The starting design is a nanobody of 126 residues, and its target is a host attachment protein from Rhodobacterales. Every structure and every effect on binding described here comes from computation, with no experiment behind it.

Target sequence: MKTLRTLYLLASEEDFRLLRTDEPQLKVLAHRKADDFADVAYRYPSEQSHNHGGPGAPGFDTGATANKTEQERIRFARHIVETLQDEWSTGNHDRIVIAAGPKLLGQLRDEMPAGLHAHVAAELHKDLMKIPLHDLSAHFADVSVSATGP

Starting design: QVQLQESGGGLVQAGGSLRLSCAASGGTSSIRLMAWFRQAPGKAREFAAGIYVGSGSTDYEDSVKGRFTISRDNAKNTMYLQMNSLKPEDTAVYYCAAIKRTSVPGTDISVNIDYWGKGTQVTVSS

Residues are numbered sequentially along each chain, not by an antibody scheme. The binder's CDR3 runs alongside a target strand, where binder Asp108, Ser110 and Asn112 make backbone hydrogen bonds to target His125, Glu123 and Ala121, respectively. Binder Leu33, Phe37, Phe47, Tyr52 and Asp59 cover a short target helix, Ala114 to His119, and the loop before it. Binder Trp116 lies against the target's tail, Thr148 to Pro150.

## Trial 1: N112D

Problem: Binder Asn112, in CDR3, rests on target Val120 and Ala121 and hydrogen-bonds to the backbone of both. Is the N112D variant predicted to lose affinity?

Solution: Yes, a great deal, and no reliable pose emerges. Aspartate is the same size but charged, and its side chain cannot donate a hydrogen bond, which probably suits this spot poorly.

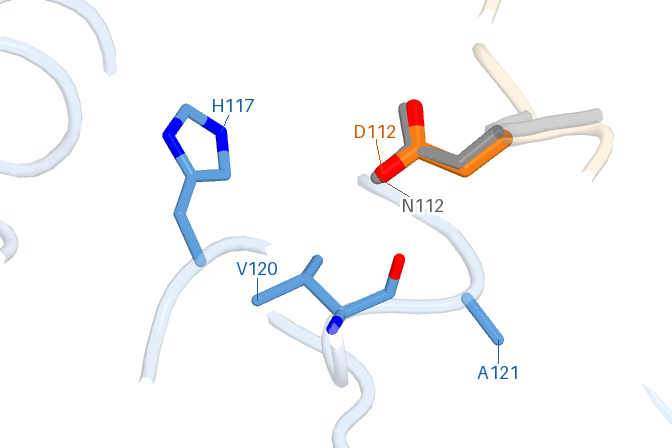
N112D near target His117, Val120 and Ala121, with the old side chain gray, the new one orange and target residues blue. Dashes in these pictures mark polar contacts in a single prediction; the text follows the consensus of the predictions, so the two can differ.

## Trial 2: Y52I

Problem: Binder Tyr52, in CDR2, lies against target Pro113, Ala114 and His117, hydrogen-bonding to His117 and the Met112 backbone. Does Y52I improve predicted binding?

Solution: No, it is roughly neutral and is not kept. Ile52 touches only target Ala114, while binder Trp116 gains a hydrogen bond to the target's Thr148 backbone. The tyrosine's hydrogen bonds appear dispensable here.

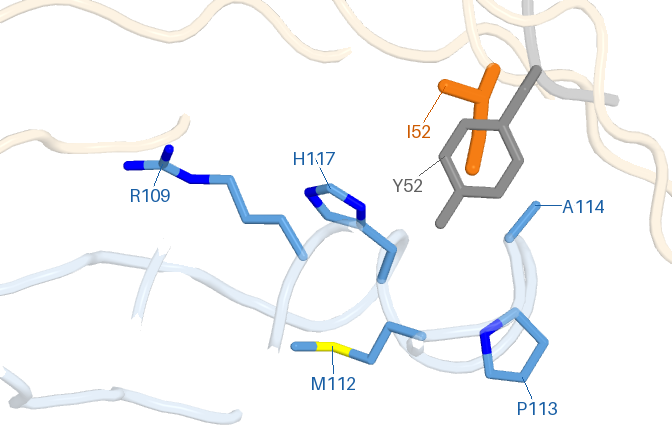
Y52I beside target Met112, Pro113, Ala114 and His117.

## Trial 3: D59G

Problem: Binder Asp59, in CDR2, contacts target Pro113 and Ala114 and hydrogen-bonds to the Gly115 backbone. Would you expect D59G to bind more tightly or more loosely than the running best?

Solution: Far more loosely, by prediction, with no dependable placement. Backbone NH groups at the start of a helix welcome a carboxylate, so glycine may remove an anchor.

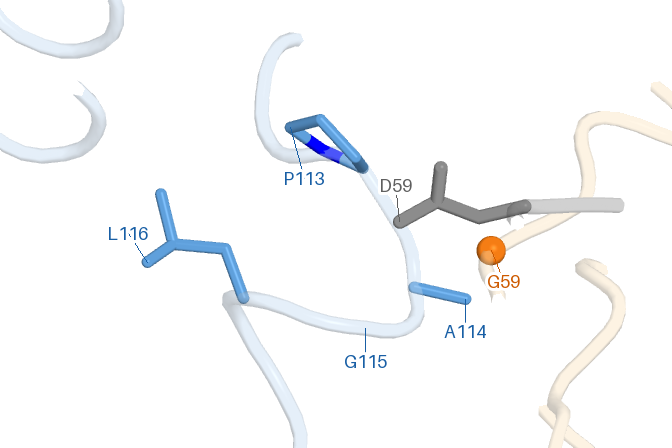
D59G with target Pro113, Ala114, Gly115 and Leu116.

## Trial 4: V53T+I99E

Problem: Neither binder Val53, in CDR2, nor Ile99, in CDR3, touches the target consistently. Does V53T+I99E hurt predicted binding?

Solution: Yes, badly, and the complex becomes uncertain. Both mutations make a hydrophobic position polar and might disturb the binder's loops, but their effects cannot be separated.

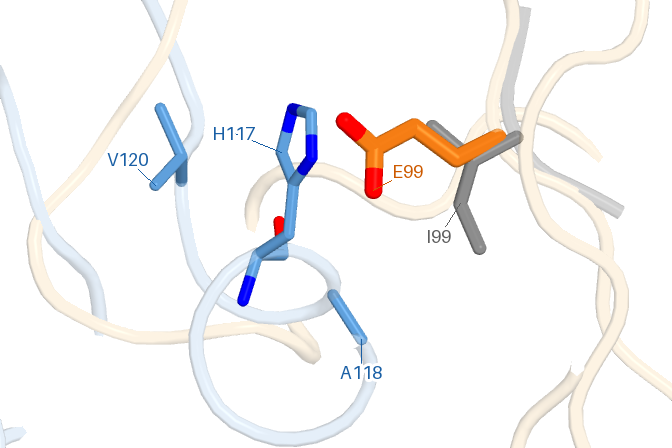
I99E, overlaid on the earlier design's pose, near target His117, Ala118 and Val120.

## Trial 5: S110G

Problem: Binder Ser110, in CDR3, pairs its backbone with target Glu123 and hydrogen-bonds to His125. How does S110G look for binding?

Solution: Poor; predicted binding deteriorates. Gly110 keeps the backbone pairing but loses the bond to His125. Binder Arg101 now bonds to that histidine and Ile109 meets target Leu124, while binder Leu33 leaves target Ala114. The missing hydroxyl and a floppier backbone may both contribute.

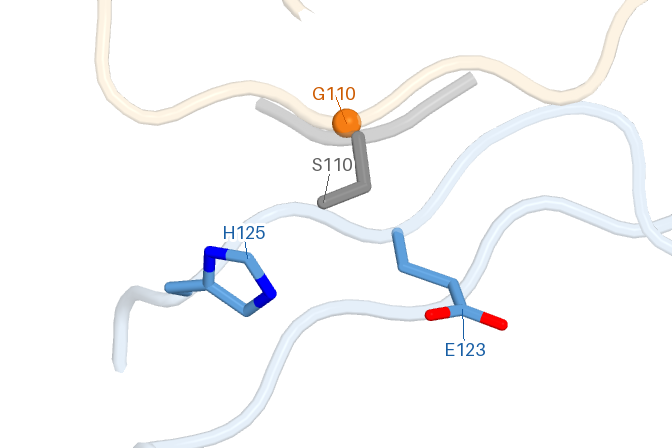
S110G alongside target Glu123 and His125.

## Trial 6: Y52H+I109N

Problem: Binder Tyr52 contacts target Met112, Pro113, Ala114 and His117, while Ile109, in CDR3, only grazes target Glu123, Leu124 and Asp142. Does Y52H+I109N leave predicted affinity intact?

Solution: No, it drops sharply. His52 retains only the Ala114 contact and the His117 hydrogen bond. Asn109 settles on target Leu124 and binder Val111 on target Val143, but binder Asp108 and Ser110 both lose their bonds to target His125. The strand pairing may be fraying, though neither mutation can be singled out.

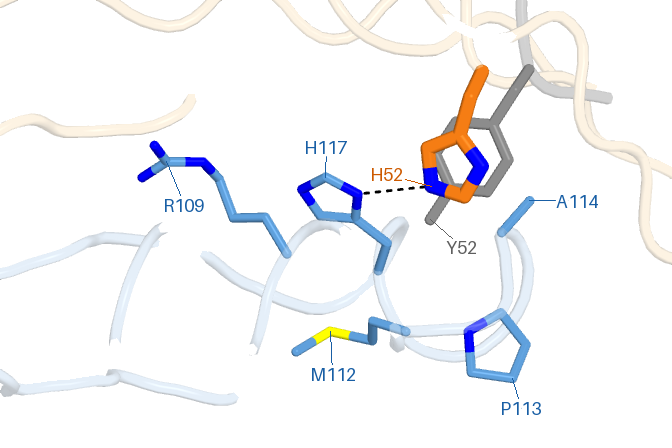
Y52H near target Met112, Pro113, Ala114 and His117.

## Trial 7: I51M+N112F

Problem: Binder Ile51, in CDR2, just brushes target Ala114, and Asn112 sits on target Val120 and Ala121. Is the I51M+N112F variant predicted to lose affinity?

Solution: No, it gains affinity and becomes the running best. Met51 remains peripheral. Phe112 gives up the Val120 hydrogen bond but keeps the Ala121 backbone pairing and spreads across target His117 and Val120 to Glu123. Binder Phe37 and Trp116 lose contact with target Ala118 and Pro150, respectively. The ring's broad coverage is a plausible explanation, but the two mutations are not tested separately.

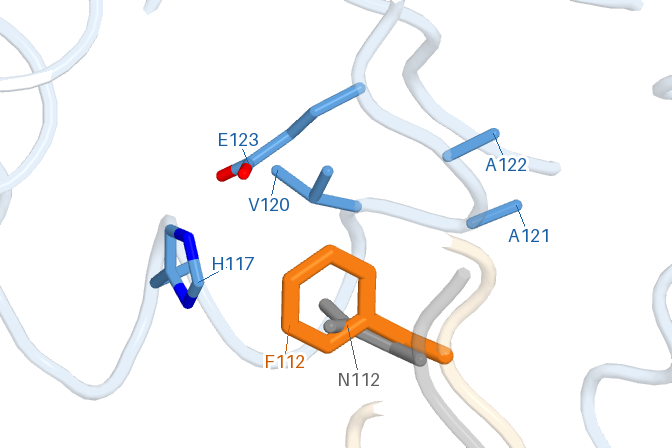
N112F among target His117, Val120, Ala121, Ala122 and Glu123.

## Trial 8: F112Y

Problem: Binder Phe112 lies between target His117 and Glu123, hydrogen-bonding only through its backbone to Ala121. Does F112Y improve predicted binding?

Solution: Yes, and it joins the running best. Tyr112 keeps the backbone bond and most of the packing, and adds hydrogen bonds to target His117 and Glu123. The hydroxyl is the only chemical difference, so it likely helps by satisfying these two polar neighbours.

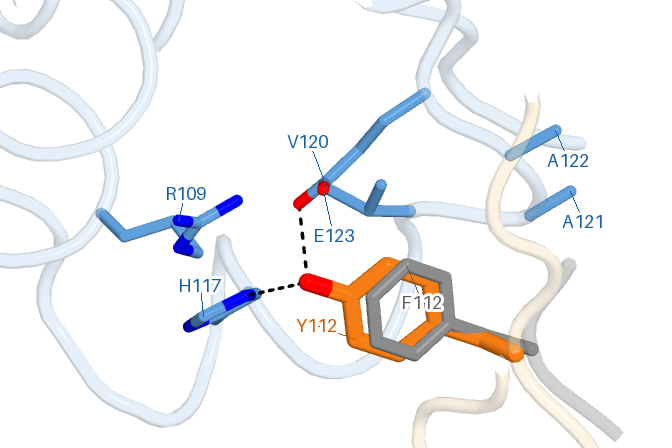
F112Y with target His117, Val120, Ala121 and Glu123.

## Trial 9: Y52W

Problem: Binder Tyr52 still packs against target Pro113, Ala114 and His117, bonding to His117 and the Met112 backbone. Should Y52W bind more tightly or more loosely than the running best?

Solution: Much more loosely in the prediction, which finds no convincing pose. Since the smaller isoleucine is tolerated in Trial 2, tryptophan may simply be too bulky.

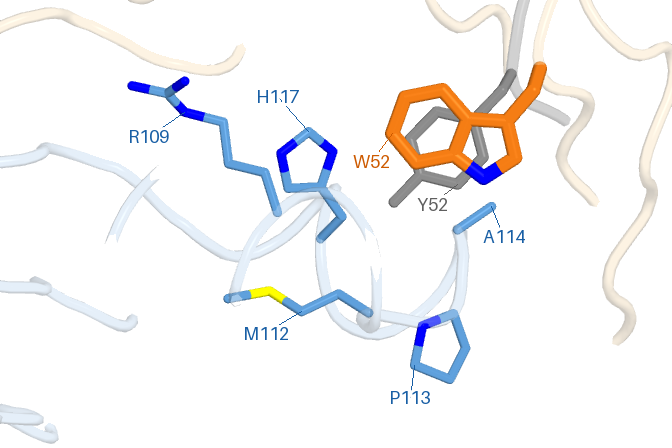
Y52W next to target Arg109, Met112, Pro113, Ala114 and His117.

## Trial 10: I109L

Problem: In the running best, binder Ile109 rests against target Val143. Does I109L hurt predicted binding?

Solution: Yes, severely, and the binder cannot be placed reliably. One small contact hardly explains this. Isoleucine's branching near the backbone favors an extended strand, which may help CDR3 hold its shape.

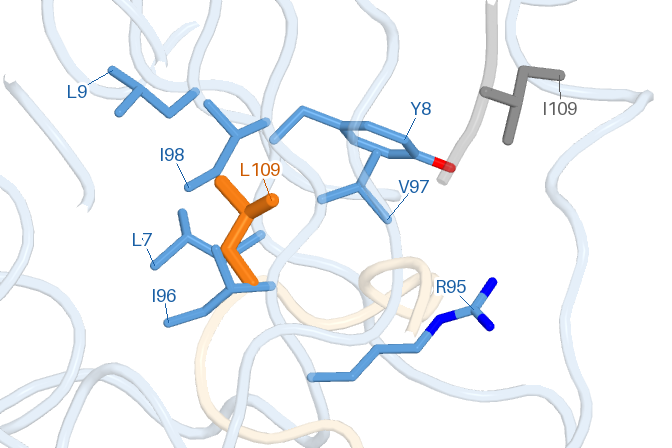
I109L, superimposed on the earlier design's pose, with target Leu7 to Leu9 and Arg95 to Ile98.

## Trial 11: D59I

Problem: Binder Asp59 now touches target Ala114 and keeps its hydrogen bond to the Gly115 backbone. How does D59I look for binding?

Solution: Very poor; predicted binding falls steeply and the pose is uncertain. Isoleucine supplies the bulk that glycine lacks, yet its side chain likewise accepts no hydrogen bond, suggesting that packing alone is insufficient.

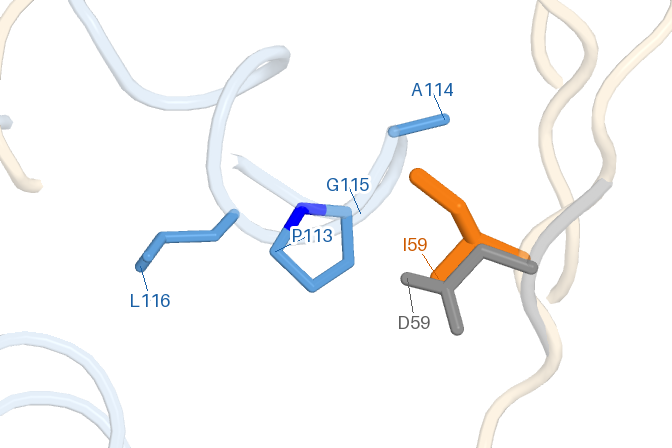
D59I, laid onto the earlier design's pose, beside target Pro113 to Leu116.

## Trial 12: D59N

Problem: Binder Asp59 meets the target helix at Ala114 and Gly115. Does D59N, which swaps its acid for an amide, leave predicted affinity intact?

Solution: No, it plunges, and no trustworthy complex forms. Asparagine has a similar shape and can accept a hydrogen bond, so the negative charge itself probably matters at the helix's partially positive start.

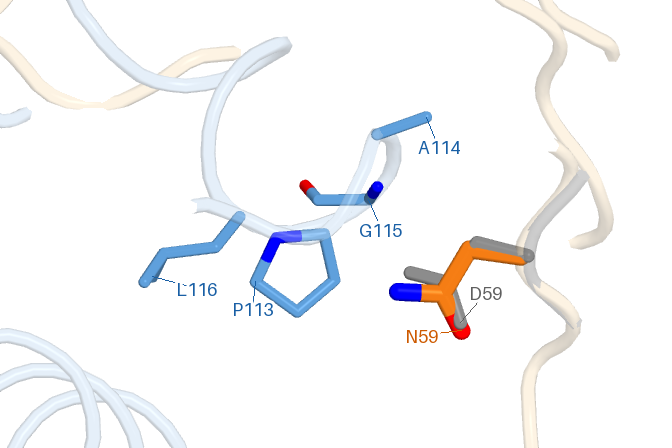
D59N, placed on the earlier design's pose, near target Pro113 to Leu116.

## Trial 13: D59L+I109F

Problem: Binder Asp59 contacts target Ala114 and Gly115, and binder Ile109 contacts target Val143. Is the D59L+I109F variant predicted to lose affinity?

Solution: Yes, heavily, with no settled pose. Losing either the carboxylate or the isoleucine could suffice, judging from the single mutations at these positions.

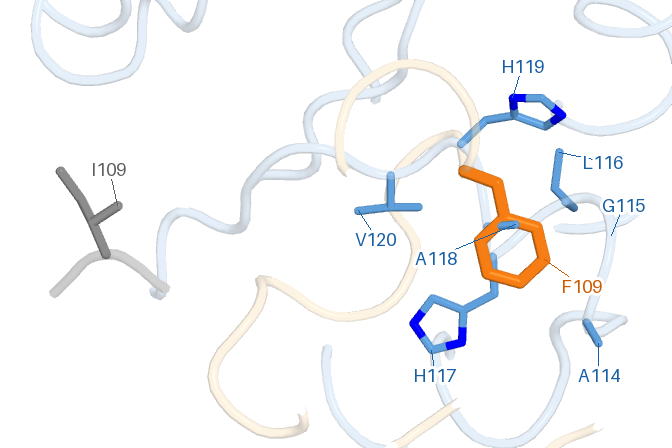
I109F, overlaid on the earlier design's pose, with target Ala114 to Val120.

## Trial 14: V111M

Problem: Binder Val111, in CDR3, makes only glancing contact with target Ala121 and Ala122. Does V111M improve predicted binding?

Solution: No, it makes it far worse and leaves the placement in doubt. The contacts do not show why, though a long methionine could disturb the backbone pairing on either side.

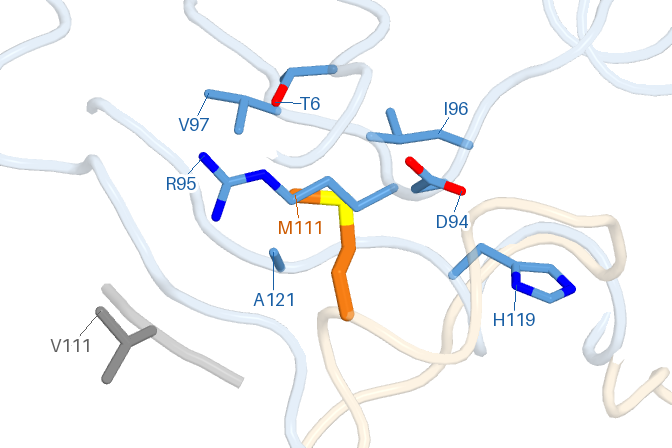
V111M, superimposed on the earlier design's pose, with target Arg95, Val97, His119 and Ala121.

## Trial 15: L33I+Y52F

Problem: Binder Leu33, in CDR1, and Tyr52 both lean on target Ala114 and His117, and Tyr52 also reaches Met112 and Pro113. Would L33I+Y52F bind more tightly or more loosely than the running best?

Solution: Far more loosely, as modelled, without a credible pose. Isoleucine at 52 also lacks a hydroxyl and is tolerated earlier, so that loss is no sure explanation. Either mutation, or both, could be responsible.

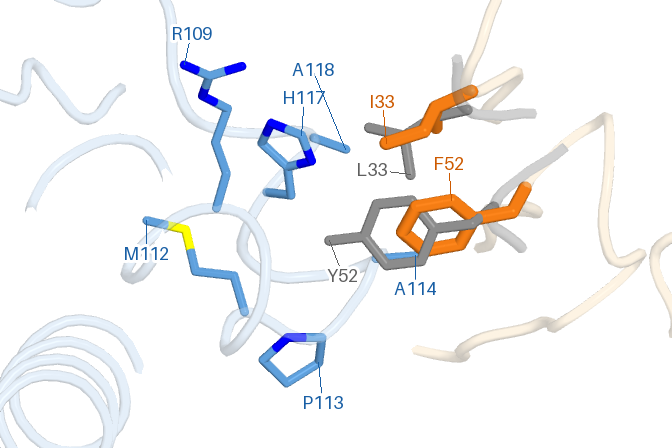
L33I+Y52F around target Met112, Pro113, Ala114, His117 and Ala118.

## Trial 16: D114Y

Problem: Binder Asp114, in CDR3, scarcely reaches target Thr148. Does D114Y hurt predicted binding?

Solution: No, it helps, and the running best takes it on. Tyr114 hydrogen-bonds to the backbone of target Ala118 and Val120 and packs against Ala118, Gly149 and Pro150. Binder Leu33, Phe47 and Asp59 gain helix contacts, while Phe37 loses target His119. The tyrosine seems to fill a gap between the target's helix and tail.

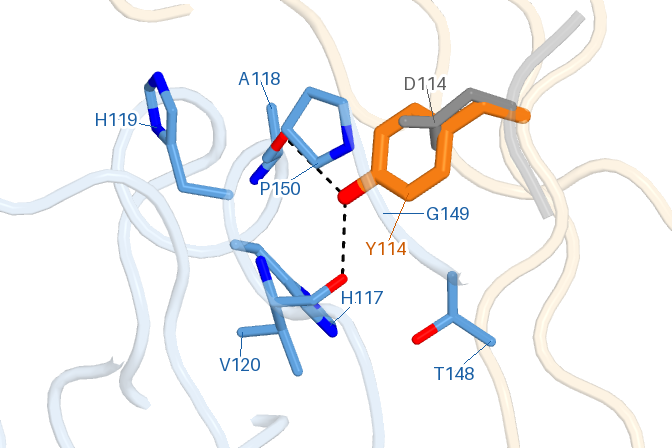
D114Y amid target Ala118, Val120, Gly149 and Pro150.

## Trial 17: G50F

Problem: Binder Gly50, in CDR2, lightly touches target Ala114. How does G50F look for binding?

Solution: Very poor; predicted binding is much weaker. Phe50 reaches target Ala114 and Ala118, and binder Arg101 forms a salt bridge with target Glu123. However, binder Leu33 loses target Ala114, and binder Phe47 loses target Ala118 and His119. The ring apparently crowds its neighbours off the helix.

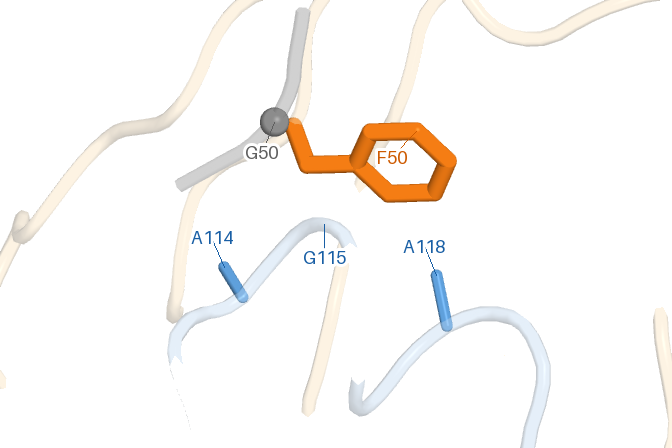
G50F facing target Ala114, Gly115 and Ala118.

## Trial 18: D108F

Problem: Binder Asp108, in CDR3, pairs its backbone with target His125 and forms a salt bridge with Lys126. Does D108F leave predicted affinity intact?

Solution: Yes, it is about the same, and the mutation is not kept. Phe108 preserves the backbone bond and lies on target Leu124 and Lys126, while binder Trp116 loses target Pro150. New packing may offset the lost salt bridge.

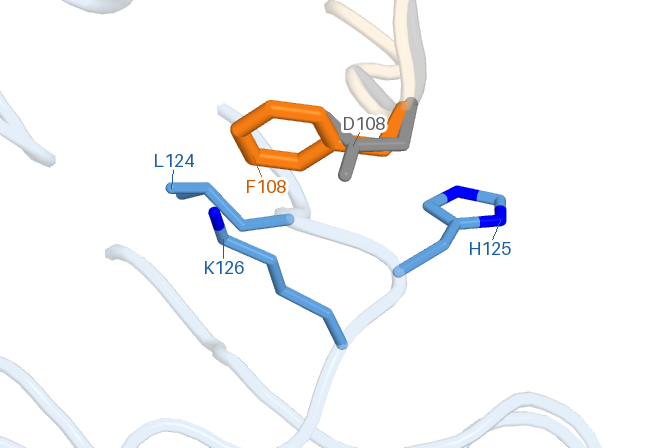
D108F by target Leu124, His125 and Lys126.

## The final design

The best design is that of Trial 16, carrying I51M+N112Y+D114Y relative to the start. It is predicted to bind far better than the starting design, with a confidently modelled interface.

Final sequence: QVQLQESGGGLVQAGGSLRLSCAASGGTSSIRLMAWFRQAPGKAREFAAGMYVGSGSTDYEDSVKGRFTISRDNAKNTMYLQMNSLKPEDTAVYYCAAIKRTSVPGTDISVYIYYWGKGTQVTVSS

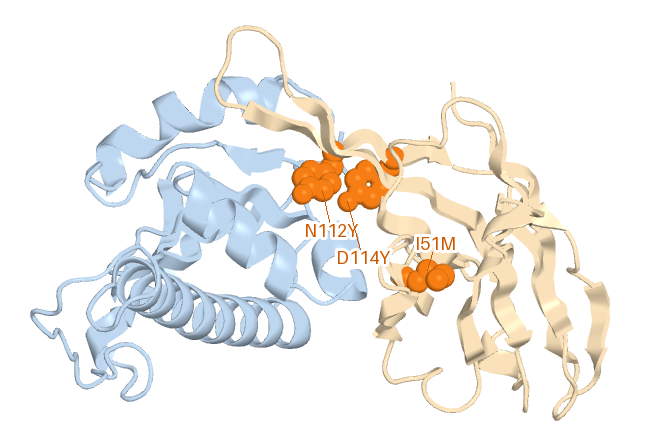
The whole final complex, with the target pale blue, the binder pale orange and the side chains that differ from the start as orange spheres.

## What this target wants

Along the target's strand, the predictions favor a CDR3 that pairs its backbone through binder positions 108, 110 and 112. Position 108 accepts aspartate or phenylalanine, while 110 prefers serine to glycine. Between them, Ile109 and Val111 are best left alone, despite their few contacts.

The predictions also favor two tyrosines, which combine a broad ring with a hydrogen-bonding tip. Binder Tyr112 links target His117 and Glu123, and binder Tyr114 reaches the backbone at the helix's end while touching the target's tail. Met51 accompanies them with no demonstrated benefit of its own.

At the helix, the modelled preference is for binder Asp59 against the target's Gly115 backbone, with Leu33 and Phe47 packed close and tyrosine at 52, where isoleucine does about as well on the starting design. The changes to avoid are removing the charge at 59, putting aspartate at 112, and adding bulk such as phenylalanine at 50 or tryptophan at 52.